# Designing an antibody against a Nocardia NTF2 family protein

The target is a nuclear transport factor 2 family protein from Nocardia.

Target sequence: MAHSDRVEAYYELTQAKAQYCYNLDARDWGALAELMTEDVEFDVGDGDPRIPVLYGVENAIRMLRVSLAGSRSVHQVHTPLIDLDGDEARVVWTMHDRVIWEDGRSRTGYGHYRERWVRAEREWKLASLRLTRLITDLDRAPVTIYDMGDWTTRSTADI

Starting antibody Fv: VH: QVQLVESGGGVVQPGRSLRLSCAASGFTFSDYNMHWVRQAPGKGLEWVAVIDPIPNMKYYADSVKGRFTISRDNSKNTLYLQMNSLRAEDTAVYYCARNSRKGKTIIFGLAIWGQGTMVTVSS VL: DIQMTQSPSTLSASVGDRVTITCRASQSISKFLAWYQQKPGKAPKLLIYKASKLQSGVPLRFSGSGSGTEFTLTISSLQPDDFATYYCQQYLTTDTFGQGTKVEIK

In silico complex, binder last:
């Protein structure tokens, strides 16, 4: 594979995953679904046998919507490990999330997203995701949560 | 060949309970998300609940949350809806429905419907 | 919940007319929209899924278009069998139906 092709894939995959995190935190389920294949495999149980591997974008979105209901969240990913093979990529992201529910519960997690992305036509789409958590803090001491207004309407065009 | 048959409807007083069943045949029941959809007389369609294949992730419309429970028995190819604390506004024909699916690709939309069972909640 | 709004609520038309029904979502649902036809006393029949894909056995005069928040069902030349009520449904999240559009003979 040519050097320029690997650099383009790196840019495109990092943009796609950044968009994933942005859409998830904005609760933009339509935009999030567009980043996934219809038959996406979605494994966020972290080895818990009670939390199944889900198949299909509809099932993945429903689970995310229910699990994040009544919450604010920030999902962050960091410099990926990429194994590129033509129109397929296996990617490991170091990830950090923080979720705070209206009822006072919270979660802060550190771990990895282990993913397969496929390029269809001109777009990378997530084909599988497996979350592995290394560190999880539950129900942290109370924190100040600032009212950020409607940040979901921001874009790079506003910078 | 593919068939869904609802049963268990009837007339009940407000506050009572009723359990609906949906018998499935002609397809591999355990592979599909299954839905309940209802229609009040002279009104439009209202989605009620969905249950995924394995394990059973369950989702409900706000109007029934906390009162209705969807369940399935894959060994009997049967979908259930337990309806508790029934109200007059729950009066409807209740349909069970199955989405479309081909291979690993899930094709969404409710392609297979039963004929419905009538639930009337009145004094 | 994602709300689905159909227009018009009722439409009077003649055989041969081009009929257009609109469905709007309160937030983007991408292409995760289905259209159904229902006749009195019958279960609904799936016409279109993924906004534009015809279900097997559905006549070619039916077509769907749209993405995001605005969707259209079109019947290119209305036939006697097409007088019915039509529903849109989003299935991205918790499956929400529009309120329906009744297509009546003029």
């Amino acid at each position: 594979m040519a050097h320029s092709d690997r650099v383009e894939a790196y840019y495109e995959l990092t943009q796609a995953k950044a968009q994933y995190c942005y859409n998830l935190d904005a609760r933009d389920w339509g935009a999030l679904a567009e980043l996934m294949t219809e038959d996406v495999e979605f494994d966020v149980g972290d080895g818990d046998p009670r939390i199944p591997v889900l198949y299909g974008v509809e099932n993945a979105i429903r689970m995310l919507r229910v699990s994040l209901a009544g919450s604010r969240s920030v999902h962050q990913v960091h410099t990926p490990l990429i194994d590129l093979d033509g129109d397929e990529a296996r990617v490991v992201w170091t990830m950090h999330d923080r979720v705070i529910w209206e009822d006072g519960r919270s979660r802060t997690g550190y771990g990895h997203y282990r993913e397969r992305w496929v390029r269809a036509e001109r777009e990378w789409k997530l084909a599988s995701l497996r979350l592995t958590r290394l560190i999880t803090d539950l129900d942290r001491a109370p924190v100040t949560i600032y009212d950020m207004g409607d940040w979901t309407t921001r874009s790079t065009a506003d910078i | 060949q593919v068939q869904l048959v609802e049963s268990g409807g009837g007339v009940v007083q407000p506050g009572r309970s009723l359990r609906l069943s949906c018998a499935a045949s002609g397809f591999t029941f355990s592979d599909y998300n299954m839905h309940w959809v209802r229609q009040a007389p002279g009104k439009g369609l209202e989605w009620v609940a969905v249950i995924d294949p394995i394990p059973n992730m369950k989702y409900y419309a706000d109007s029934v949350k906390g009162r209705f429970t969807i369940s399935r028995d894959n060994s009997k190819n049967t979908l259930y809806l337990q309806m508790n604390s029934l109200r007059a506004e729950d009066t409807a024909v209740y349909y069970c429905a199955r989405n479309s699916r081909k291979g690993k690709t899930i094709i969404f939309g409710l392609a297979i419907w039963g004929q419905g069972t009538m639930v009337t909640v009145s004094s | 919940d994602i709300q689905m709004t159909q227009s018009p609520s009722t439409l009077s038309a003649s055989v041969g007319d081009r009929v257009t029904i609109t469905c709007r979502a309160s937030q983007s649902i991408s292409k995760f929209l289905a259209w159904y036809q229902q006749k009195p006393g019958k279960a609904p029949k799936l016409l279109i899924y993924k906004a534009s894909k015809l279900q097997s056995g559905v006549p070619l005069r039916f077509s769907g278009s749209g993405s995001g928040t605005e969707f259209t069902l079109t019947i290119s030349s209305l036939q006697p069998d097409d007088f019915a009520t039509y529903y849109c449904q989003q299935y991205l999240t918790t499956d929400t139906f529009g309120q329906g559009t009744k297509v009546e003979i003029k």

All structures and binding effects described here come from a prediction model, not from experiments.

## The CDR3 loops

What does L:Thr93Leu do to the starting design, our first template? (H: and L: mark the antibody's heavy and light chains, each numbered sequentially; target residues have no prefix.) The threonine packs against Trp29 and Arg65 and makes a backbone hydrogen bond to Arg62.

The variant scores below the template, and the model cannot place it confidently. Leucine is longer and lacks a hydroxyl, so it may fit poorly between the tryptophan and the arginine.

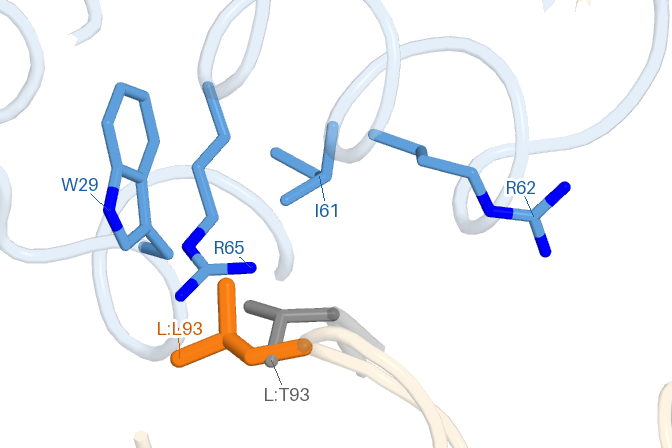
L:Thr93Leu near Trp29, Ile61, Arg62 and Arg65, with the old side chain in gray, the new one in orange and target residues in blue. In every panel, a dashed line is a polar contact in that particular model; the text follows the consensus of the predictions, so the two can differ.

How does H:Thr105Asp fare? This CDR-H3 threonine only brushes Glu38 and Asp39.

The calculation disfavors it and finds no reliable pose. Repulsion is a likely cause, since the mutation puts a carboxylate beside two acidic residues.

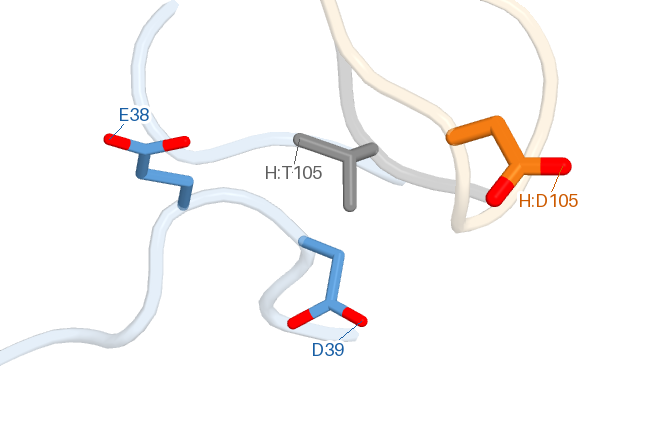
H:Thr105Asp beside Glu38 and Asp39.

What about H:Asn99Arg, where the asparagine makes glancing contact with Glu58?

It scores below the template, with an uncertain binding mode. Arginine could in principle pair with the glutamate, but there may be no room for so long a side chain at the base of the loop.

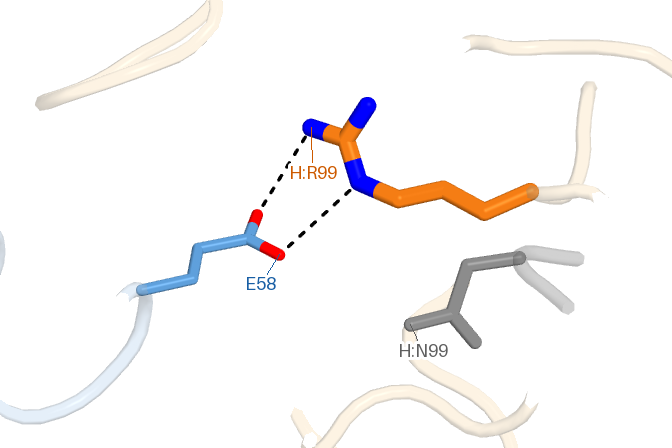
H:Asn99Arg near Glu58.

What happens with L:Tyr91Gly, which removes a CDR-L3 ring that just reaches Glu58?

This variant is favored by the calculation and becomes the template. Glycine also only grazes Glu58, so the contacts do not explain the gain.

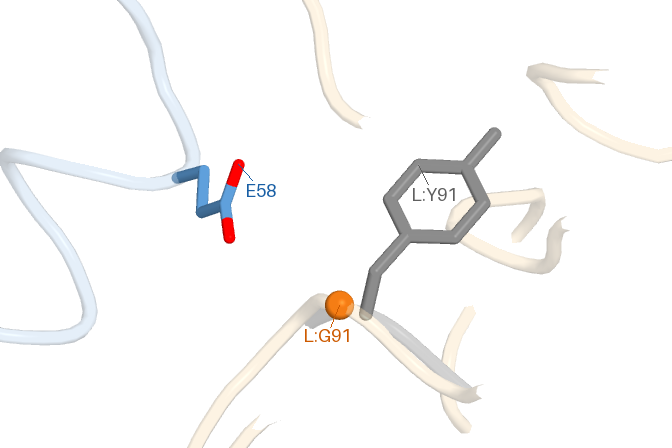
L:Tyr91Gly near Glu58.

## Hydrophobic contacts at Pro52 and Val57

What comes of H:Met57Glu in CDR-H2, where the methionine rests on Pro52?

The variant scores far below the template and has no dependable pose. Methionine's flexible, nonpolar chain suits a proline ring, whereas glutamate would probably lose hydrating water there without gaining a charged partner.

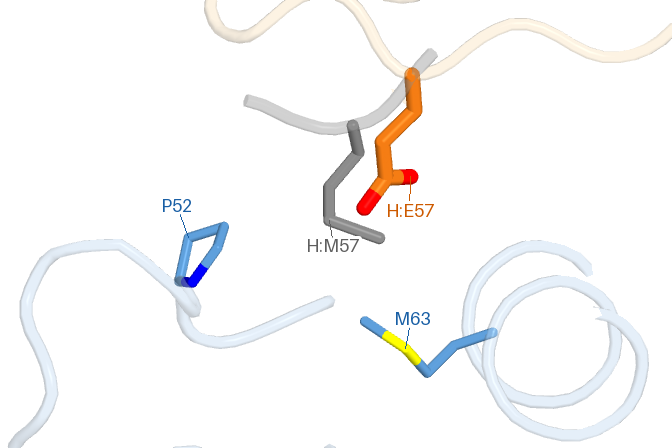
H:Met57Glu near Pro52 and Met63.

Does the hydroxyl added by L:Phe32Tyr matter? The CDR-L1 phenylalanine lies against Ala33 and Val57.

The variant scores above the template and replaces it. Tyrosine keeps the Val57 contact, though not the one with Ala33. An aromatic ring with a polar tip may suit a spot where valine adjoins Glu58, but no new hydrogen bond appears to support that idea.

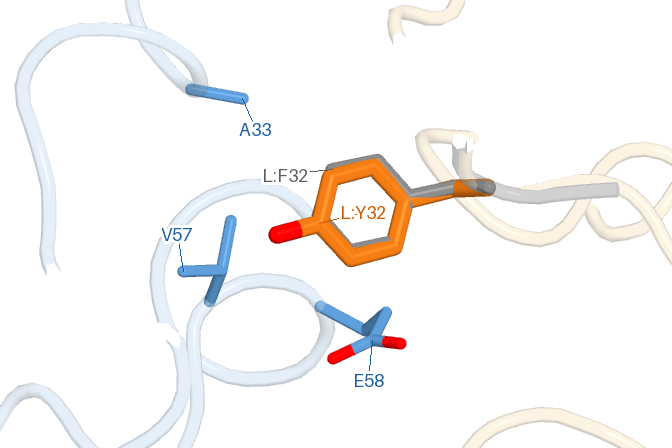
L:Phe32Tyr among Ala33, Val57 and Glu58.

## Charges at Arg62 and along the light chain

How does H:Asn33Phe + H:Ile107Thr + L:Asp95Phe compare? H:Asn33 lightly touches Asn59 and Arg62, H:Ile107 has no lasting target contact, and L:Asp95 forms a salt bridge with Arg62.

The combination is disfavored. H:Phe33 skims Asn59, H:Thr107 stays clear of the target, and L:Phe95 packs on Arg62 in place of the salt bridge. Elsewhere, H:Met57 gains Leu54 and L:Gly91 makes a backbone hydrogen bond to Arg62, while CDR-H2 loses packing on Arg50, Pro52 and Arg62. The missing charge pair is a plausible cost, but the three mutations cannot be separated here.

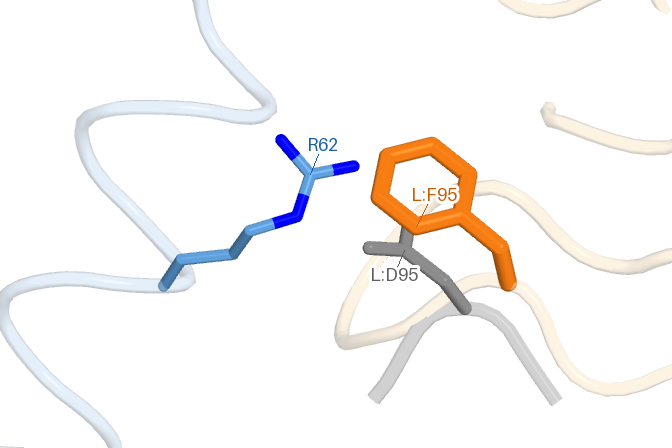
L:Asp95Phe beside Arg62.

What is the effect of L:Lys53Asn, at a CDR-L2 position with no steady hold on the target?

The variant scores about level with the template, which stays in place. Asparagine makes no lasting contact either, so this position probably contributes little.

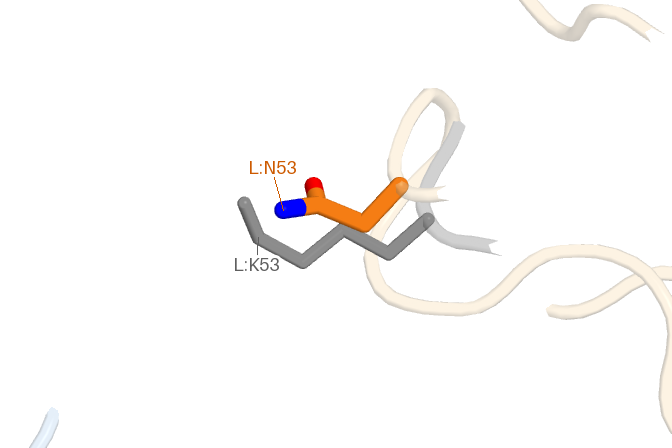
L:Lys53Asn, with no target residue close enough to be drawn.

And L:Ser30Asp? The serine sits against Glu34 and hydrogen-bonds to it.

The calculation disfavors this one. Aspartate still packs on Glu34, but the hydrogen bond is gone and two negative charges now lie close together. Trading a donor for a like charge probably accounts for the drop.

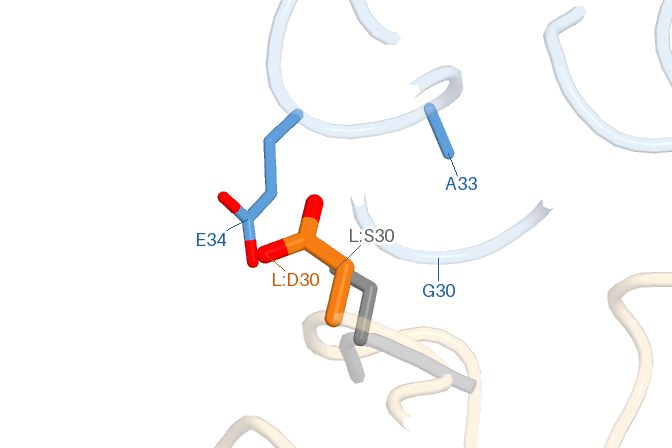
L:Ser30Asp near Gly30, Ala33 and Glu34.

## CDR-H3 and its neighbors

Where does H:Asn56Asp + H:Lys104Val + H:Phe108His land? The original residues pack on Arg50, Tyr55 and Glu58, respectively.

It scores far below the template. H:Val104 still meets Tyr55, but H:Asp56 loses Arg50 despite their opposite charges, and H:His108 leaves Glu58 and only grazes Glu38. H:Ile106 and H:Ile107 pick up Glu58 and Val57, while H:Val50 loses Arg62 and H:Thr105 loses Asp39. CDR-H3 seems to settle differently, though no single mutation can be blamed.

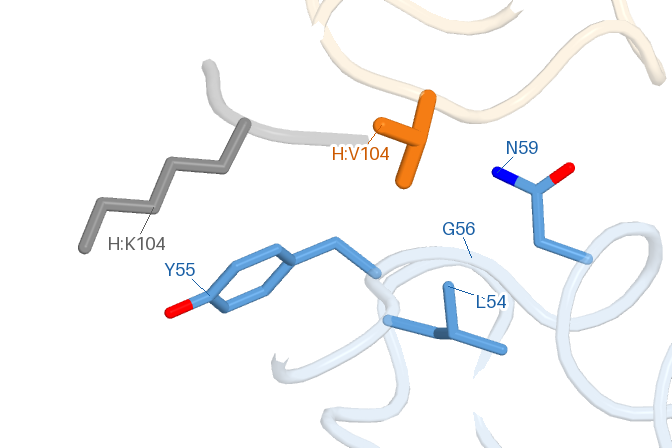
H:Lys104Val near Leu54, Tyr55, Gly56 and Asn59, with the old binder laid onto the new pose.

What follows from H:Ile107Thr + H:Ala111Pro + L:Gly91Tyr, which includes a return to the original tyrosine? Neither heavy-chain residue touches the target consistently, and the glycine sits at the fringe of Glu58 and Arg62.

The set is favored, and all three mutations carry forward. L:Tyr91 now packs on Glu58, H:Thr107 brushes it, and H:Pro111 stays off the target. H:Phe108 gains Asn59 and Arg62, although H:Ile54 loses Pro52. Proline may stiffen CDR-H3 in a useful shape, but the credit belongs to the group. Since removing this tyrosine was favored earlier, its value may depend on its surroundings.

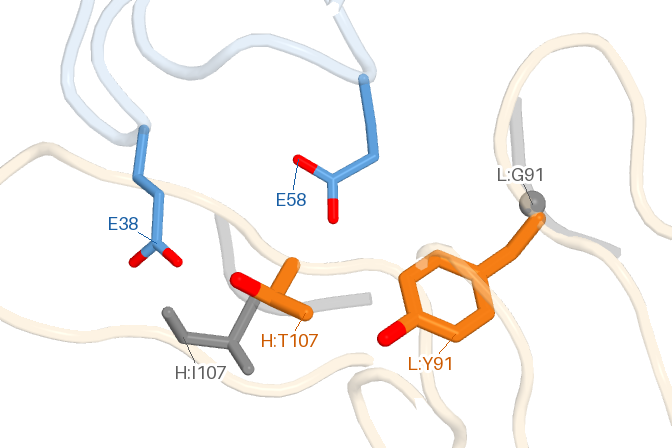
L:Gly91Tyr and H:Ile107Thr near Glu38 and Glu58.

## Along the helix from Val57 to Arg65

How does L:Tyr32Leu turn out, with the tyrosine now covering Val57 and Glu58?

The calculation strongly disfavors it, and the complex no longer takes a well-defined pose. Both phenylalanine and tyrosine pack here, which suggests that the site needs a broad, flat ring that branched leucine cannot supply.

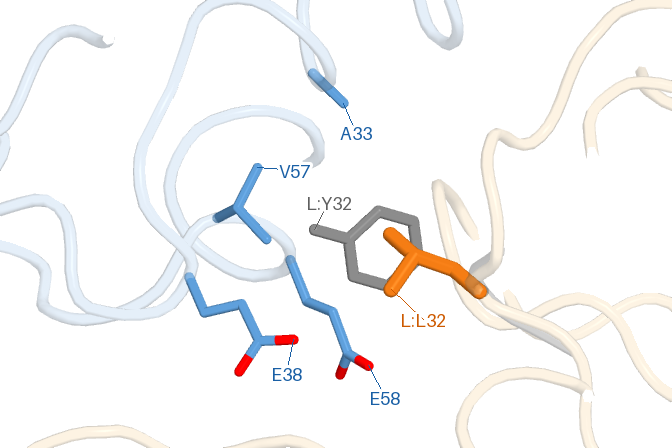
L:Tyr32Leu near Ala33, Glu38, Val57 and Glu58.

What does H:Asn33Phe do on its own? In this template the CDR-H1 asparagine is only in slight contact with Asn59.

It scores above the template and is kept. The ring packs on Asn59, plausibly filling space that asparagine left open. H:Ile54 regains Pro52, H:Thr107 settles against Glu58, and H:Ile106 forms a backbone-to-backbone hydrogen bond with Tyr55. This mutation and H:Ile107Thr were both in a disfavored trio, which casts suspicion on its other member, L:Asp95Phe, although the template has changed since.

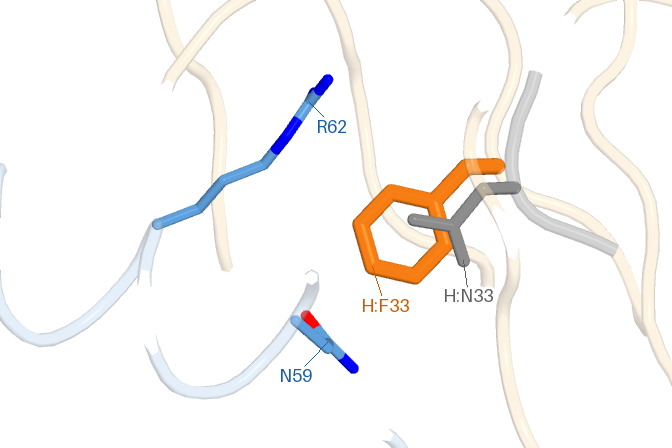
H:Asn33Phe beside Asn59 and Arg62.

Does the side chain matter in L:Thr94Gly, where the threonine makes a backbone hydrogen bond to Arg62?

The variant is disfavored. Glycine only skims Arg62 and Arg65. H:Tyr59 gains packing on Arg62, but backbone hydrogen bonds also disappear between L:Tyr91 and Arg62 and between H:Phe108 and Glu58. Glycine's flexibility may loosen a loop that threonine helps hold in position.

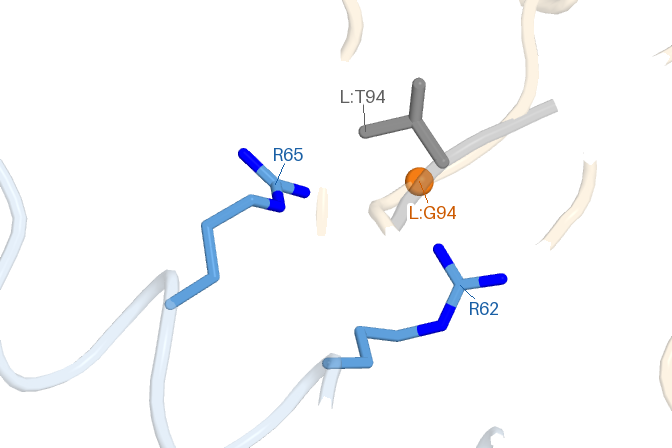
L:Thr94Gly near Arg62 and Arg65.

## What this target asks of a binder

The best design carries H:Asn33Phe + H:Ile107Thr + H:Ala111Pro + L:Phe32Tyr. It scores far above the start, and its predicted interface is confident.

Final sequence: VH: QVQLVESGGGVVQPGRSLRLSCAASGFTFSDYFMHWVRQAPGKGLEWVAVIDPIPNMKYYADSVKGRFTISRDNSKNTLYLQMNSLRAEDTAVYYCARNSRKGKTITFGLPIWGQGTMVTVSS VL: DIQMTQSPSTLSASVGDRVTITCRASQSISKYLAWYQQKPGKAPKLLIYKASKLQSGVPLRFSGSGSGTEFTLTISSLQPDDFATYYCQQYLTTDTFGQGTKVEIK

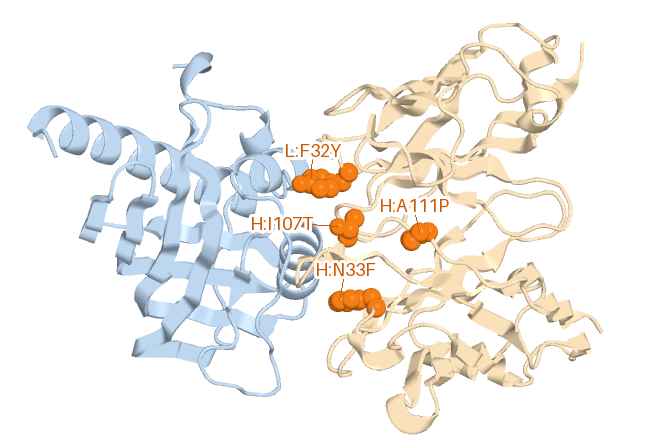
The whole final complex, with the target in pale blue, the binder in pale orange and side chains that differ from the start as orange spheres.

The predictions favor aromatic rings along the target's Val57 to Arg62 stretch, especially L:Tyr32 on Val57 and Glu58, and H:Phe33 on Asn59. H:Phe108 and L:Tyr91 add to that cover, though their individual worth is less certain. Beside them, the model prefers threonines at L:93 and L:94, facing Trp29, Arg62 and Arg65, and nonpolar H:Met57 near Pro52 and Leu54.

The modelled polar contacts are complementary: L:Asp95 pairs with Arg62, L:Lys31 and L:Lys50 pair with Glu38, and L:Ser30 donates a hydrogen bond to Glu34.

The calculations argue against acidic side chains facing Glu34, Glu38, Asp39 or the Pro52 patch. They also disfavor leucine at L:32 or L:93, glycine at L:94 and arginine at H:99, even with a glutamate nearby.